The target is a DUF3052 domain-containing protein from Actinomycetota, and the sequence here may be one domain of it. The site spans strands, loops and helices, mixing arginines and lysines with nonpolar residues.

Target sequence: MTAGYSGTPLFKKLGVKAEHRLVLLHAPSGWEVPELPDGVRVLRRGMAGDVIVAFYKEHKALVKDAPKFTALAPGCALWIAWPRKAGGHVSDIAEQDLRDLLLPTGLVDVKVAALDDDWSGLKFLWRKGS

Starting antibody Fv: VH: EVQLVESGGGLVQPGGSLRLSCAASGFTFDDYDMNWVRQAPGKGLEWVSWIYDSGDSTYYADSVKGRFTISRDNAKNSLSLQMNSLRDEDTAVYYCAREELSYLYPTPAVWGQGTTVTVSS VL: DIQMTQSPSSVSASVGDRVTITCRASQGIGIDLAWYQQKPGKAPKFLIYAANNLQSGVPSRFSGSGSGTDFTLTISSLQPEDFATYYCLQDEVIPLTFGGGTKVEIK

In silico complex, binder last:
Amino acid sequence: MTAGYSGTPLFKKLGVKAEHRLVLLHAPSGWEVPELPDGVRVLRRGMAGDVIVAFYKEHKALVKDAPKFTALAPGCALWIAWPRKAGGHVSDIAEQDLRDLLLPTGLVDVKVAALDDDWSGLKFLWRKGS
Amino acid sequence: EVQLVESGGGLVQPGGSLRLSCAASGFTFDDYDMNWVRQAPGKGLEWVSWIYDSGDSTYYADSVKGRFTISRDNAKNSLSLQMNSLRDEDTAVYYCAREELSYLYPTPAVWGQGTTVTVSS
Amino acid sequence: DIQMTQSPSSVSASVGDRVTITCRASQGIGIDLAWYQQKPGKAPKFLIYAANNLQSGVPSRFSGSGSGTDFTLTISSLQPEDFATYYCLQDEVIPLTFGGGTKVEIK
């Protein structure tokens, strides 16, 4: 039997809801979130999103961009995506690198997931009470 | 100070090609996303293309998709627009424009003076 | 694509007049709207981002308002240097789209 549709749709895994602004930063060509709820806006620029997925292949690029995430609105879910080793990818980014870089800013990791065969994701939110 | 200087415009026949360049100075070029915007004679502004600060992703207006290629050389502080299969309607002044370093609401903010492309038989 | 409808296409005004220019988006864009000024033969000059935020160095007689689909640019007391064409831009989604422009002319 199939693993079932318990394979949560990507939009739900990311926390994308109707009328959300979904920002996809540095996404691979043709990469998209299928089956988006009604009224979702897909943006390619800026930090004014309800859910942001930012893709990085190299540690240096992640370090350069990390200060930009200080502009996230309260309640924004930030996913940092990096290449999966299980998908056969080579990358100088490890999951702990994301925490080392972002926890000092006040963002906290809350969830790790495979976004697809090629990308792992780690979800960050602003620390409560900030 | 901050400067963007476009070059490479000229007269070209339909079906021809041109490569526009934009030389950037006075700021850290690889911190900024970049745009090309054009304006036909007597007409309004039309967005053409956009490229991330890293150059890893690019986007185009439908009117130029498949014919124009935006690129950047961050080591040389240079933005380029390769224009192929030119048409009469591509006649315009072409501006390069730097996004403002606003993480929340990025907007084309700093503009060059433009370079003129004329596509005519 | 999001269509930006700008009105009026032109307005004749005198120095000191209050001028209001409108911009309507074909679908909601939140506050992702910018305003530009352009004089003949010159590059556009950036005035306002995120609907109502004046860029540094822009005179306080300029103001922007609106959200969703309906936006305005107001010049509270028109000055000689304000005679120009004004454009709105939605920059929420790609493709970025400009309004058709409003020419402010000497009466």
């Amino acid at each position: 039997m199939t693993a079932g549709y318990s394979g949560t749709p990507l939009f739900k895994k990311l926390g994308v809801k109707a009328e959300h602004r979904l920002v996809l930063l540095h996404a691979p060509s043709g990469w998209e979130v299928p089956e988006l709820p009604d009224g979702v806006r897909v943006l390619r620029r800026g930090m004014a999103g309800d859910v942001i997925v930012a893709f990085y292949k190299e540690h240096k690029a992640l370090v350069k961009d990390a200060p930009k995430f200080t502009a996230l609105a309260p309640g924004c879910a930030l996913w940092i995506a990096w290449p999966r080793k299980a998908g056969g990818h080579v990358s100088d980014i490890a999951e702990q690198d994301l925490r080392d870089l972002l926890l000092p800013t006040g963002l906290v990791d809350v969830k790790v997931a495979a976004l697809d065969d090629d990308w792992s994701g780690l979800k960050f939110l602003w620390r409560k009470g900030s | 100070e901050v400067q963007l200087v476009e070059s490479g415009g000229g007269l070209v026949q339909p079906g021809g090609s041109l490569r526009l360049s934009c030389a950037a100075s006075g700021f850290t070029f690889d911190d900024y996303d970049m745009n090309w915007v054009r304006q036909a004679p007597g007409k309004g502004l039309e967005w053409v293309s956009w490229i991330y600060d890293s150059g890893d992703s690019t986007y185009y207006a439908d009117s130029v998709k498949g014919r124009f290629t935006i690129s950047r050389d961050n080591a040389k502080n240079s933005l380029s627009l390769q224009m192929n299969s030119l048409r009469d309607e591509d006649t315009a002044v072409y501006y390069c424009a730097r996004e403002e370093l606003s993480y929340l609401y990025p907007t084309p903010a700093v503009w060059g003076q433009g370079t003129t492309v004329t596509v005519s038989s | 694509d999001i269509q930006m409808t700008q009105s009026p296409s032109s307005v004749s005004a005198s120095v000191g007049d209050r001028v209001t220019i409108t911009c309507r988006a074909s679908q909601g864009i939140g506050i992702d709207l910018a305003w530009y000024q352009q004089k003949p033969g010159k590059a556009p000059k950036f005035l306002i981002y995120a609907a109502n935020n004046l860029q540094s160095g822009v005179p306080s007689r300029f103001s922007g308002s609106g959200s969703g689909t309906d936006f305005t640019l107001t010049i509270s007391s028109l000055q000689p240097e304000d005679f120009a064409t004004y454009y709105c831009l939605q920059d929420e989604v790609i493709p970025l789209t400009f309004g058709g422009g409003t020419k402010v002319e000497i009466k």

Numbering runs sequentially along each chain rather than by an antibody scheme. Binder residues are marked VH or VL, and unmarked residues are the target's. Every structure and binding outcome here comes from a prediction, not a measurement.

In the starting model, VL faces the strand residues Arg21, Arg41 and Leu43. VH covers His26, Met47, Ala48 and the helical Lys64 and Lys68. Both chains meet the loop carrying Arg44 and Arg45. This Fv is the initial working design, and each variant is built on and compared with the working design of the moment.

## Variant 1: VH Y59D

Following VH Y59D, the binder is predicted to bind more weakly. VH Tyr59 in CDR-H2 lies against Arg44, and aspartate replaces that packing with a salt bridge. Polar contacts appear elsewhere, but some packing against His26 and Ala48 goes. The ring seems worth more here than a complementary charge, and tyrosine stays.

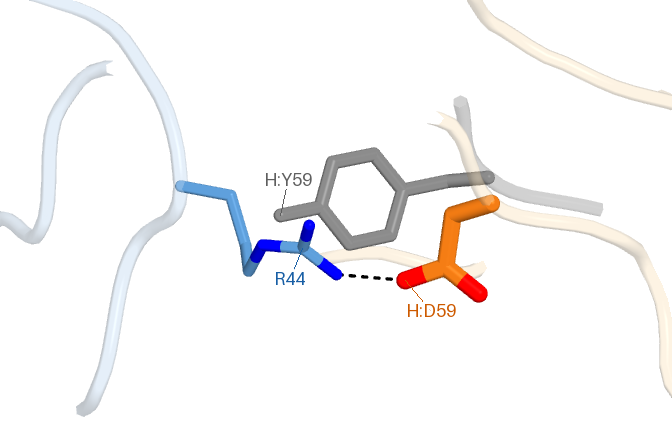
VH Y59D beside Arg44, with the old side chain gray, the new one orange and the target blue. In every panel, a dashed line is a polar contact in that particular model; some don't hold up in repeat predictions, and the text doesn't count them.

## Variant 2: VH D30S+T58S+L104P

Bottom line on VH D30S+T58S+L104P: improved predicted binding. In CDR-H3, VH Pro104 keeps leucine's packing against Met47 and Ala48 and takes over from VH Tyr103 the backbone hydrogen bond to Met47. VH Ser30 bonds to Lys64 through its backbone, as aspartate does, and VH position 58 has no lasting contact either way. Proline may steady the loop, but its effect is not isolated. All three substitutions enter the working design.

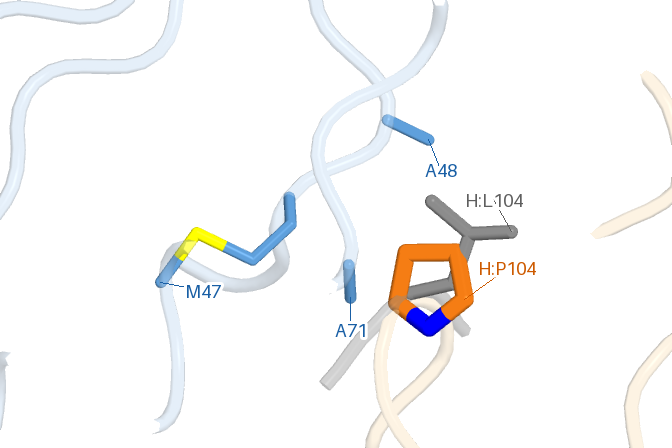
VH L104P with Met47, Ala48 and Ala71.

## Variant 3: VL G30L

The VL G30L variant's modelled grip on the target is tighter than before. Glycine at this CDR-L1 position makes no stable contact, whereas leucine rests against Arg21, plausibly using the arginine's hydrocarbon stem as a packing surface. The gain comes despite the loss of backbone hydrogen bonds from VH Pro106 and VL Asp91 to Arg45. VL Leu30 is carried forward.

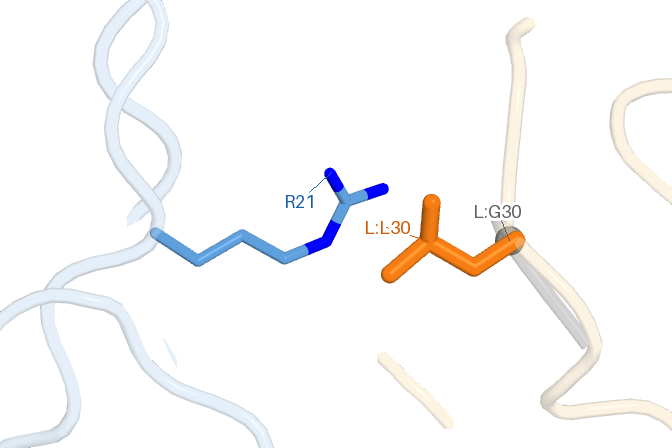
VL G30L with Arg21.

## Variant 4: VH S58T+P104R + VL L30G

Predicted binding by VH S58T+P104R + VL L30G trails that of the working design by a wide margin. VH Arg104 reaches Ala73 and the backbone of Ala71, while the Met47 backbone bond reverts to VH Tyr103. VL Gly30 gives up the packing against Arg21, and VL Gln27 loses its hydrogen bond to Arg41. Removing the helpful leucine probably contributes, and adding positive charge at a basic site may too. Nothing is kept.

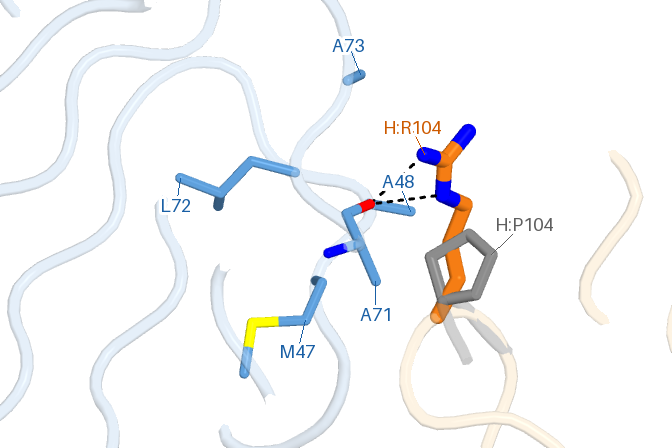
VH P104R with Met47, Ala48, Ala71, Leu72 and Ala73.

## Variant 5: VL E92L

Following VL E92L, the binder is expected to bind far more weakly. VL Glu92 in CDR-L3 forms salt bridges with Arg21 and Arg41 and lies against them and Leu43. Leucine retains only the Leu43 contact, and the VH Pro104 backbone bond to Met47 also disappears. The likely cost is leaving neighbouring arginines without their acidic partner. Glutamate stays.

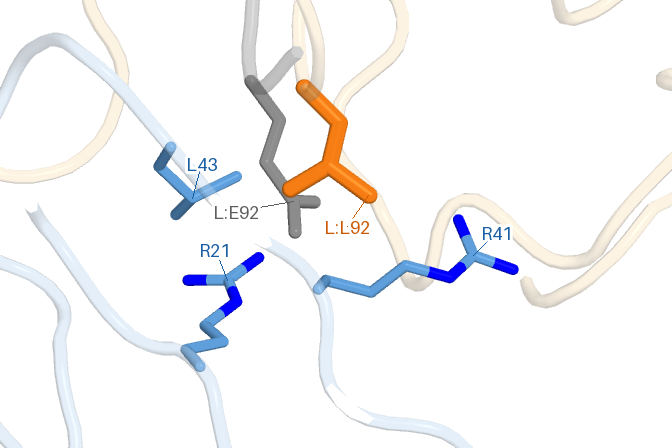
VL E92L with Arg21, Arg41 and Leu43.

## Variant 6: VH S102L + VL D32S

The bottom line on VH S102L + VL D32S is improved computed binding. Neither position holds a steady contact before or after; the starting salt bridge from VL Asp32 to Arg21 is already absent in the working design. Elsewhere, VH Pro106 and VL Asp91 regain their backbone bonds to Arg45 and VL Ile94 settles against it, while some packing against Arg44 and Lys68 is lost. The loops may be adjusting indirectly, but the contacts do not show which substitution helps. Both join the working design.

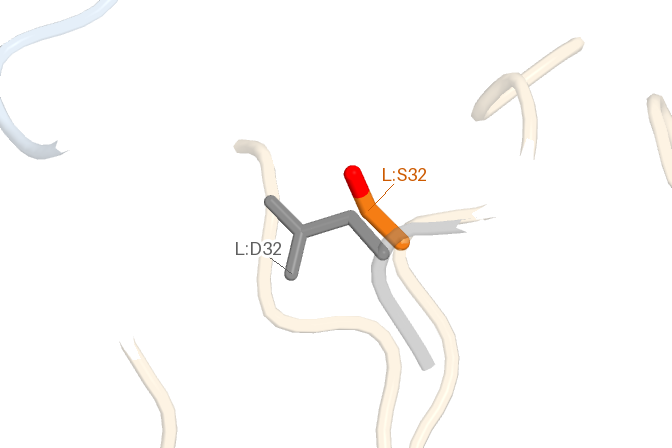
VL D32S, with no target residue near enough to draw.

## Variant 7: VL E92W

The VL E92W variant's predicted grip is much looser than before. Tryptophan spreads over Arg21, Leu43 and Ala48 but cannot form glutamate's salt bridges. Hydrogen bonds from VL Gln27 to Arg41 and from the VL Gly28 backbone to Arg21 also go. A larger nonpolar surface apparently cannot stand in for the charge, and the variant is dropped.

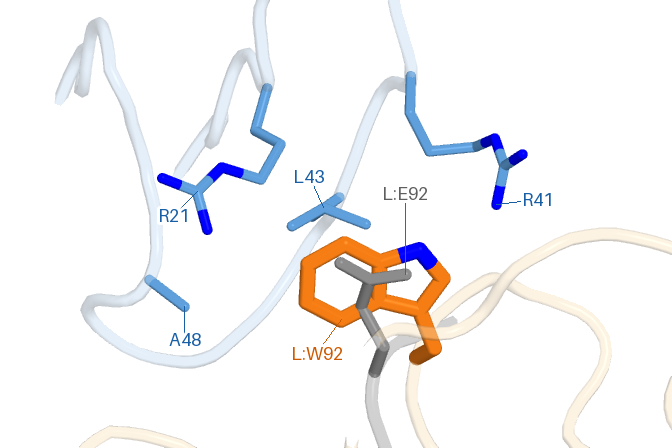
VL E92W with Arg21, Arg41, Leu43 and Ala48.

## Variant 8: VH Y59F+T107L

Modelled binding by VH Y59F+T107L falls short of the working design's. By now VH Tyr59 both lies against Arg44 and hydrogen-bonds to it, and phenylalanine preserves only the packing. VH position 107 merely grazes Arg45 as threonine or leucine. The missing hydroxyl is a plausible cause, though an effect of VH Leu107 on CDR-H3 cannot be excluded. Neither substitution is adopted.

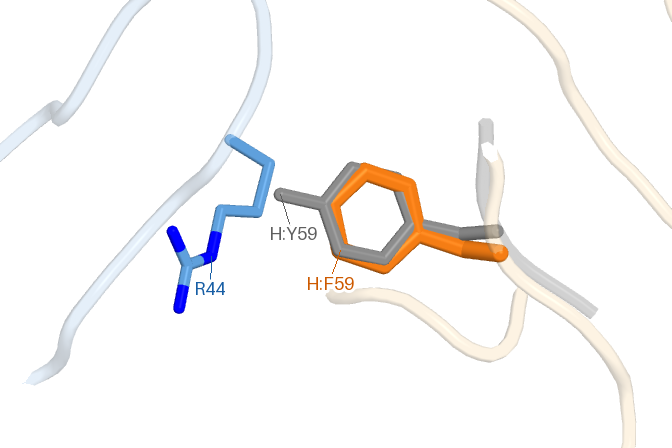
VH Y59F with Arg44.

## Variant 9: VH D53S+P108N + VL E92S

Following VH D53S+P108N + VL E92S, predicted binding is far weaker. The variant cannot be placed reliably on the target, so its contacts are unknown. It removes the charges that pair VH Asp53 with Lys64 and Lys68, and VL Glu92 with Arg21 and Arg41, which may explain the decline. VH Pro108 has no persistent target contact but could shape its loop. The working design stands.

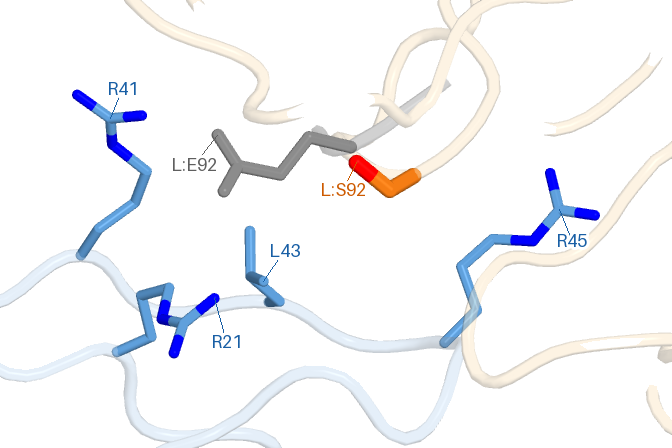
VL E92S with Arg21, Arg41, Leu43 and Arg45.

## Variant 10: VH D53W + VL G28E+E92I

Bottom line on VH D53W + VL G28E+E92I: much poorer predicted binding. VH Trp53 trades the lysine salt bridges for packing against Ala61 and Lys64 and a hydrogen bond to Asp65. Its neighbour VH Tyr52 gains bonds to His26 and Asp65 but lets go of Leu24 and Leu25. VL Glu28 keeps the backbone bond to Arg41 but not to Arg21, and VL Ile92 touches only Leu43. Lost charge pairing again seems likely to matter, though the substitutions cannot be separated. None is retained.

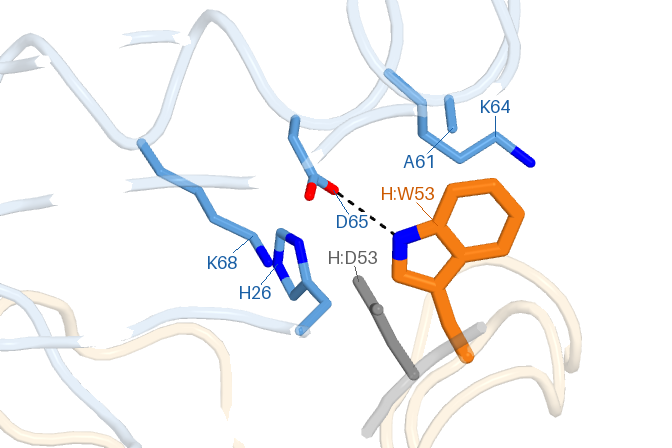
VH D53W with His26, Ala61, Lys64, Asp65 and Lys68.

## Variant 11: VH E99Y+P104L + VL D91E

With VH E99Y+P104L + VL D91E, the computed grip is far looser than before. Arg45 loses its salt bridge with VH Glu99, its bond to the VL Asp91 backbone and its packing with VL Ile94. Neither VH Tyr99 nor VL Glu91 engages the target steadily. VH Leu104 preserves proline's contacts and adds Ala71, so suspicion falls mainly on the disruption around Arg45. The variant is set aside.

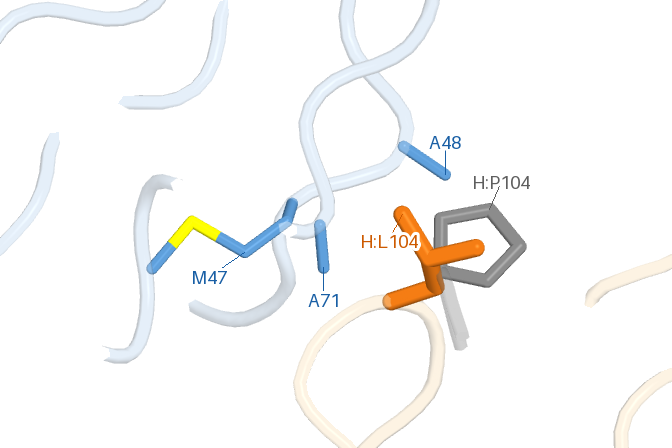
VH P104L with Met47, Ala48 and Ala71.

## Variant 12: VH Y103M + VL E92Y

Binding by VH Y103M + VL E92Y is predicted to lag far behind the working design's. VH Met103 keeps tyrosine's contact with Ala71 but not with Leu72. VL Tyr92 lies against Arg41 and Leu43 without salt bridges. The single substitutions at VL position 92 suggest that losing glutamate could suffice, leaving methionine's effect uncertain. Neither is carried forward.

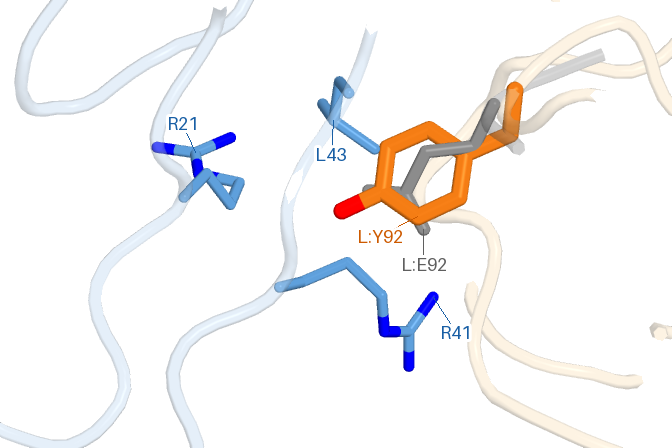
VL E92Y with Arg21, Arg41 and Leu43.

## Variant 13: VH S54D+P104I + VL L30G

Following VH S54D+P104I + VL L30G, the binder is expected to bind much more weakly. No dependable bound arrangement emerges, so new contacts cannot explain the result. In the working design, VH Ser54 only brushes His26, VH Pro104 holds Met47 and Ala48, and VL Leu30 covers Arg21. Like variant 4, this one removes the proline and leucine together, leaving their shares unresolved. It is dropped.

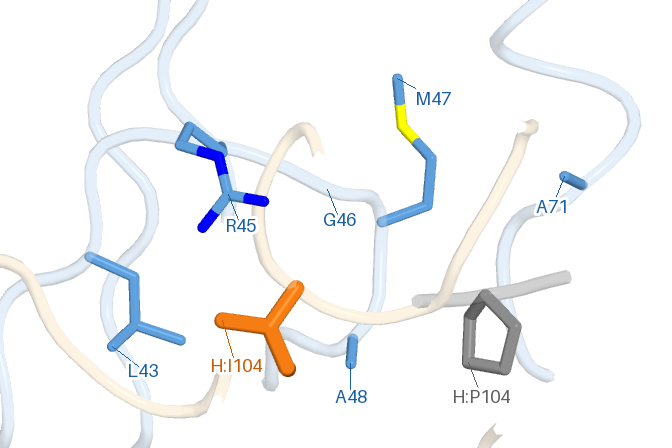
VH P104I, overlaid on the earlier design's pose, with Leu43, Arg45, Gly46, Met47, Ala48 and Ala71.

## Variant 14: VH S30D

Bottom line on VH S30D: predicted binding is about the same. Either residue at this CDR-H1 position hydrogen-bonds to Lys64 through its backbone, which probably explains the indifference. The reversal also suggests that variant 2 owes its gain to its other substitutions. Serine stays.

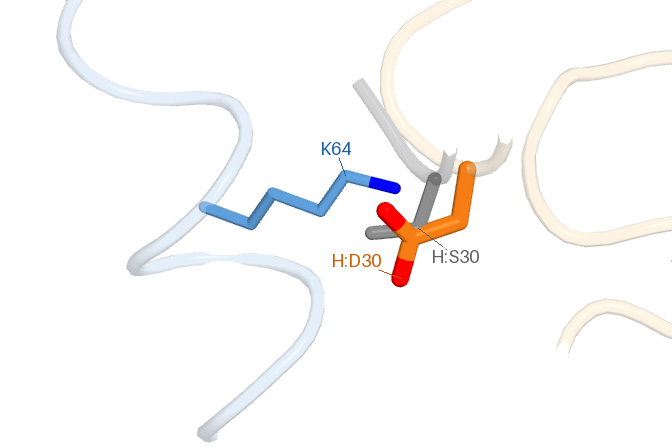
VH S30D with Lys64.

## The resulting design and what the target wants

The best design is variant 6, which carries VH D30S+T58S+S102L+L104P and VL G30L+D32S relative to the start. Its predicted binding is far better than the starting Fv's, and its interface is modelled with confidence.

Final sequence: VH: EVQLVESGGGLVQPGGSLRLSCAASGFTFSDYDMNWVRQAPGKGLEWVSWIYDSGDSSYYADSVKGRFTISRDNAKNSLSLQMNSLRDEDTAVYYCAREELLYPYPTPAVWGQGTTVTVSS VL: DIQMTQSPSSVSASVGDRVTITCRASQGILISLAWYQQKPGKAPKFLIYAANNLQSGVPSRFSGSGSGTDFTLTISSLQPEDFATYYCLQDEVIPLTFGGGTKVEIK

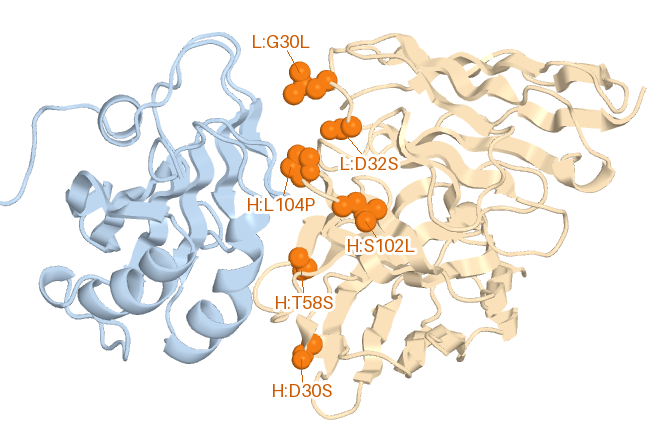
The whole final complex, with the target pale blue, the binder pale orange and side chains that differ from the start as orange spheres.

The predictions favor acidic side chains at particular points on this basic site. The clearest is VL Glu92, paired with Arg21 and Arg41. VH Glu99 at Arg45 and VH Asp53 at Lys64 and Lys68 also look worth keeping, although they are changed only alongside other positions.

Around those charges, the models favor leucine at VL position 30 against Arg21, and tyrosine at VH position 59 against Arg44. VH Pro104 suits Met47 and Ala48, though leucine can make similar contacts. VH Tyr52 bonds to the target backbone around His26, while VH Trp50, VH Pro106, VL Ile94 and VL Leu96 surround Arg45; none of these is tested by substitution. VH Leu102 and VL Ser32 help as a pair without steady target contact, and VH position 30 accepts serine or aspartate.

The predictions argue against trading salt bridges for nonpolar or aromatic bulk, returning VL position 30 to glycine, or assuming that any added acid helps: at VH position 59, tyrosine outperforms an aspartate that does form a salt bridge.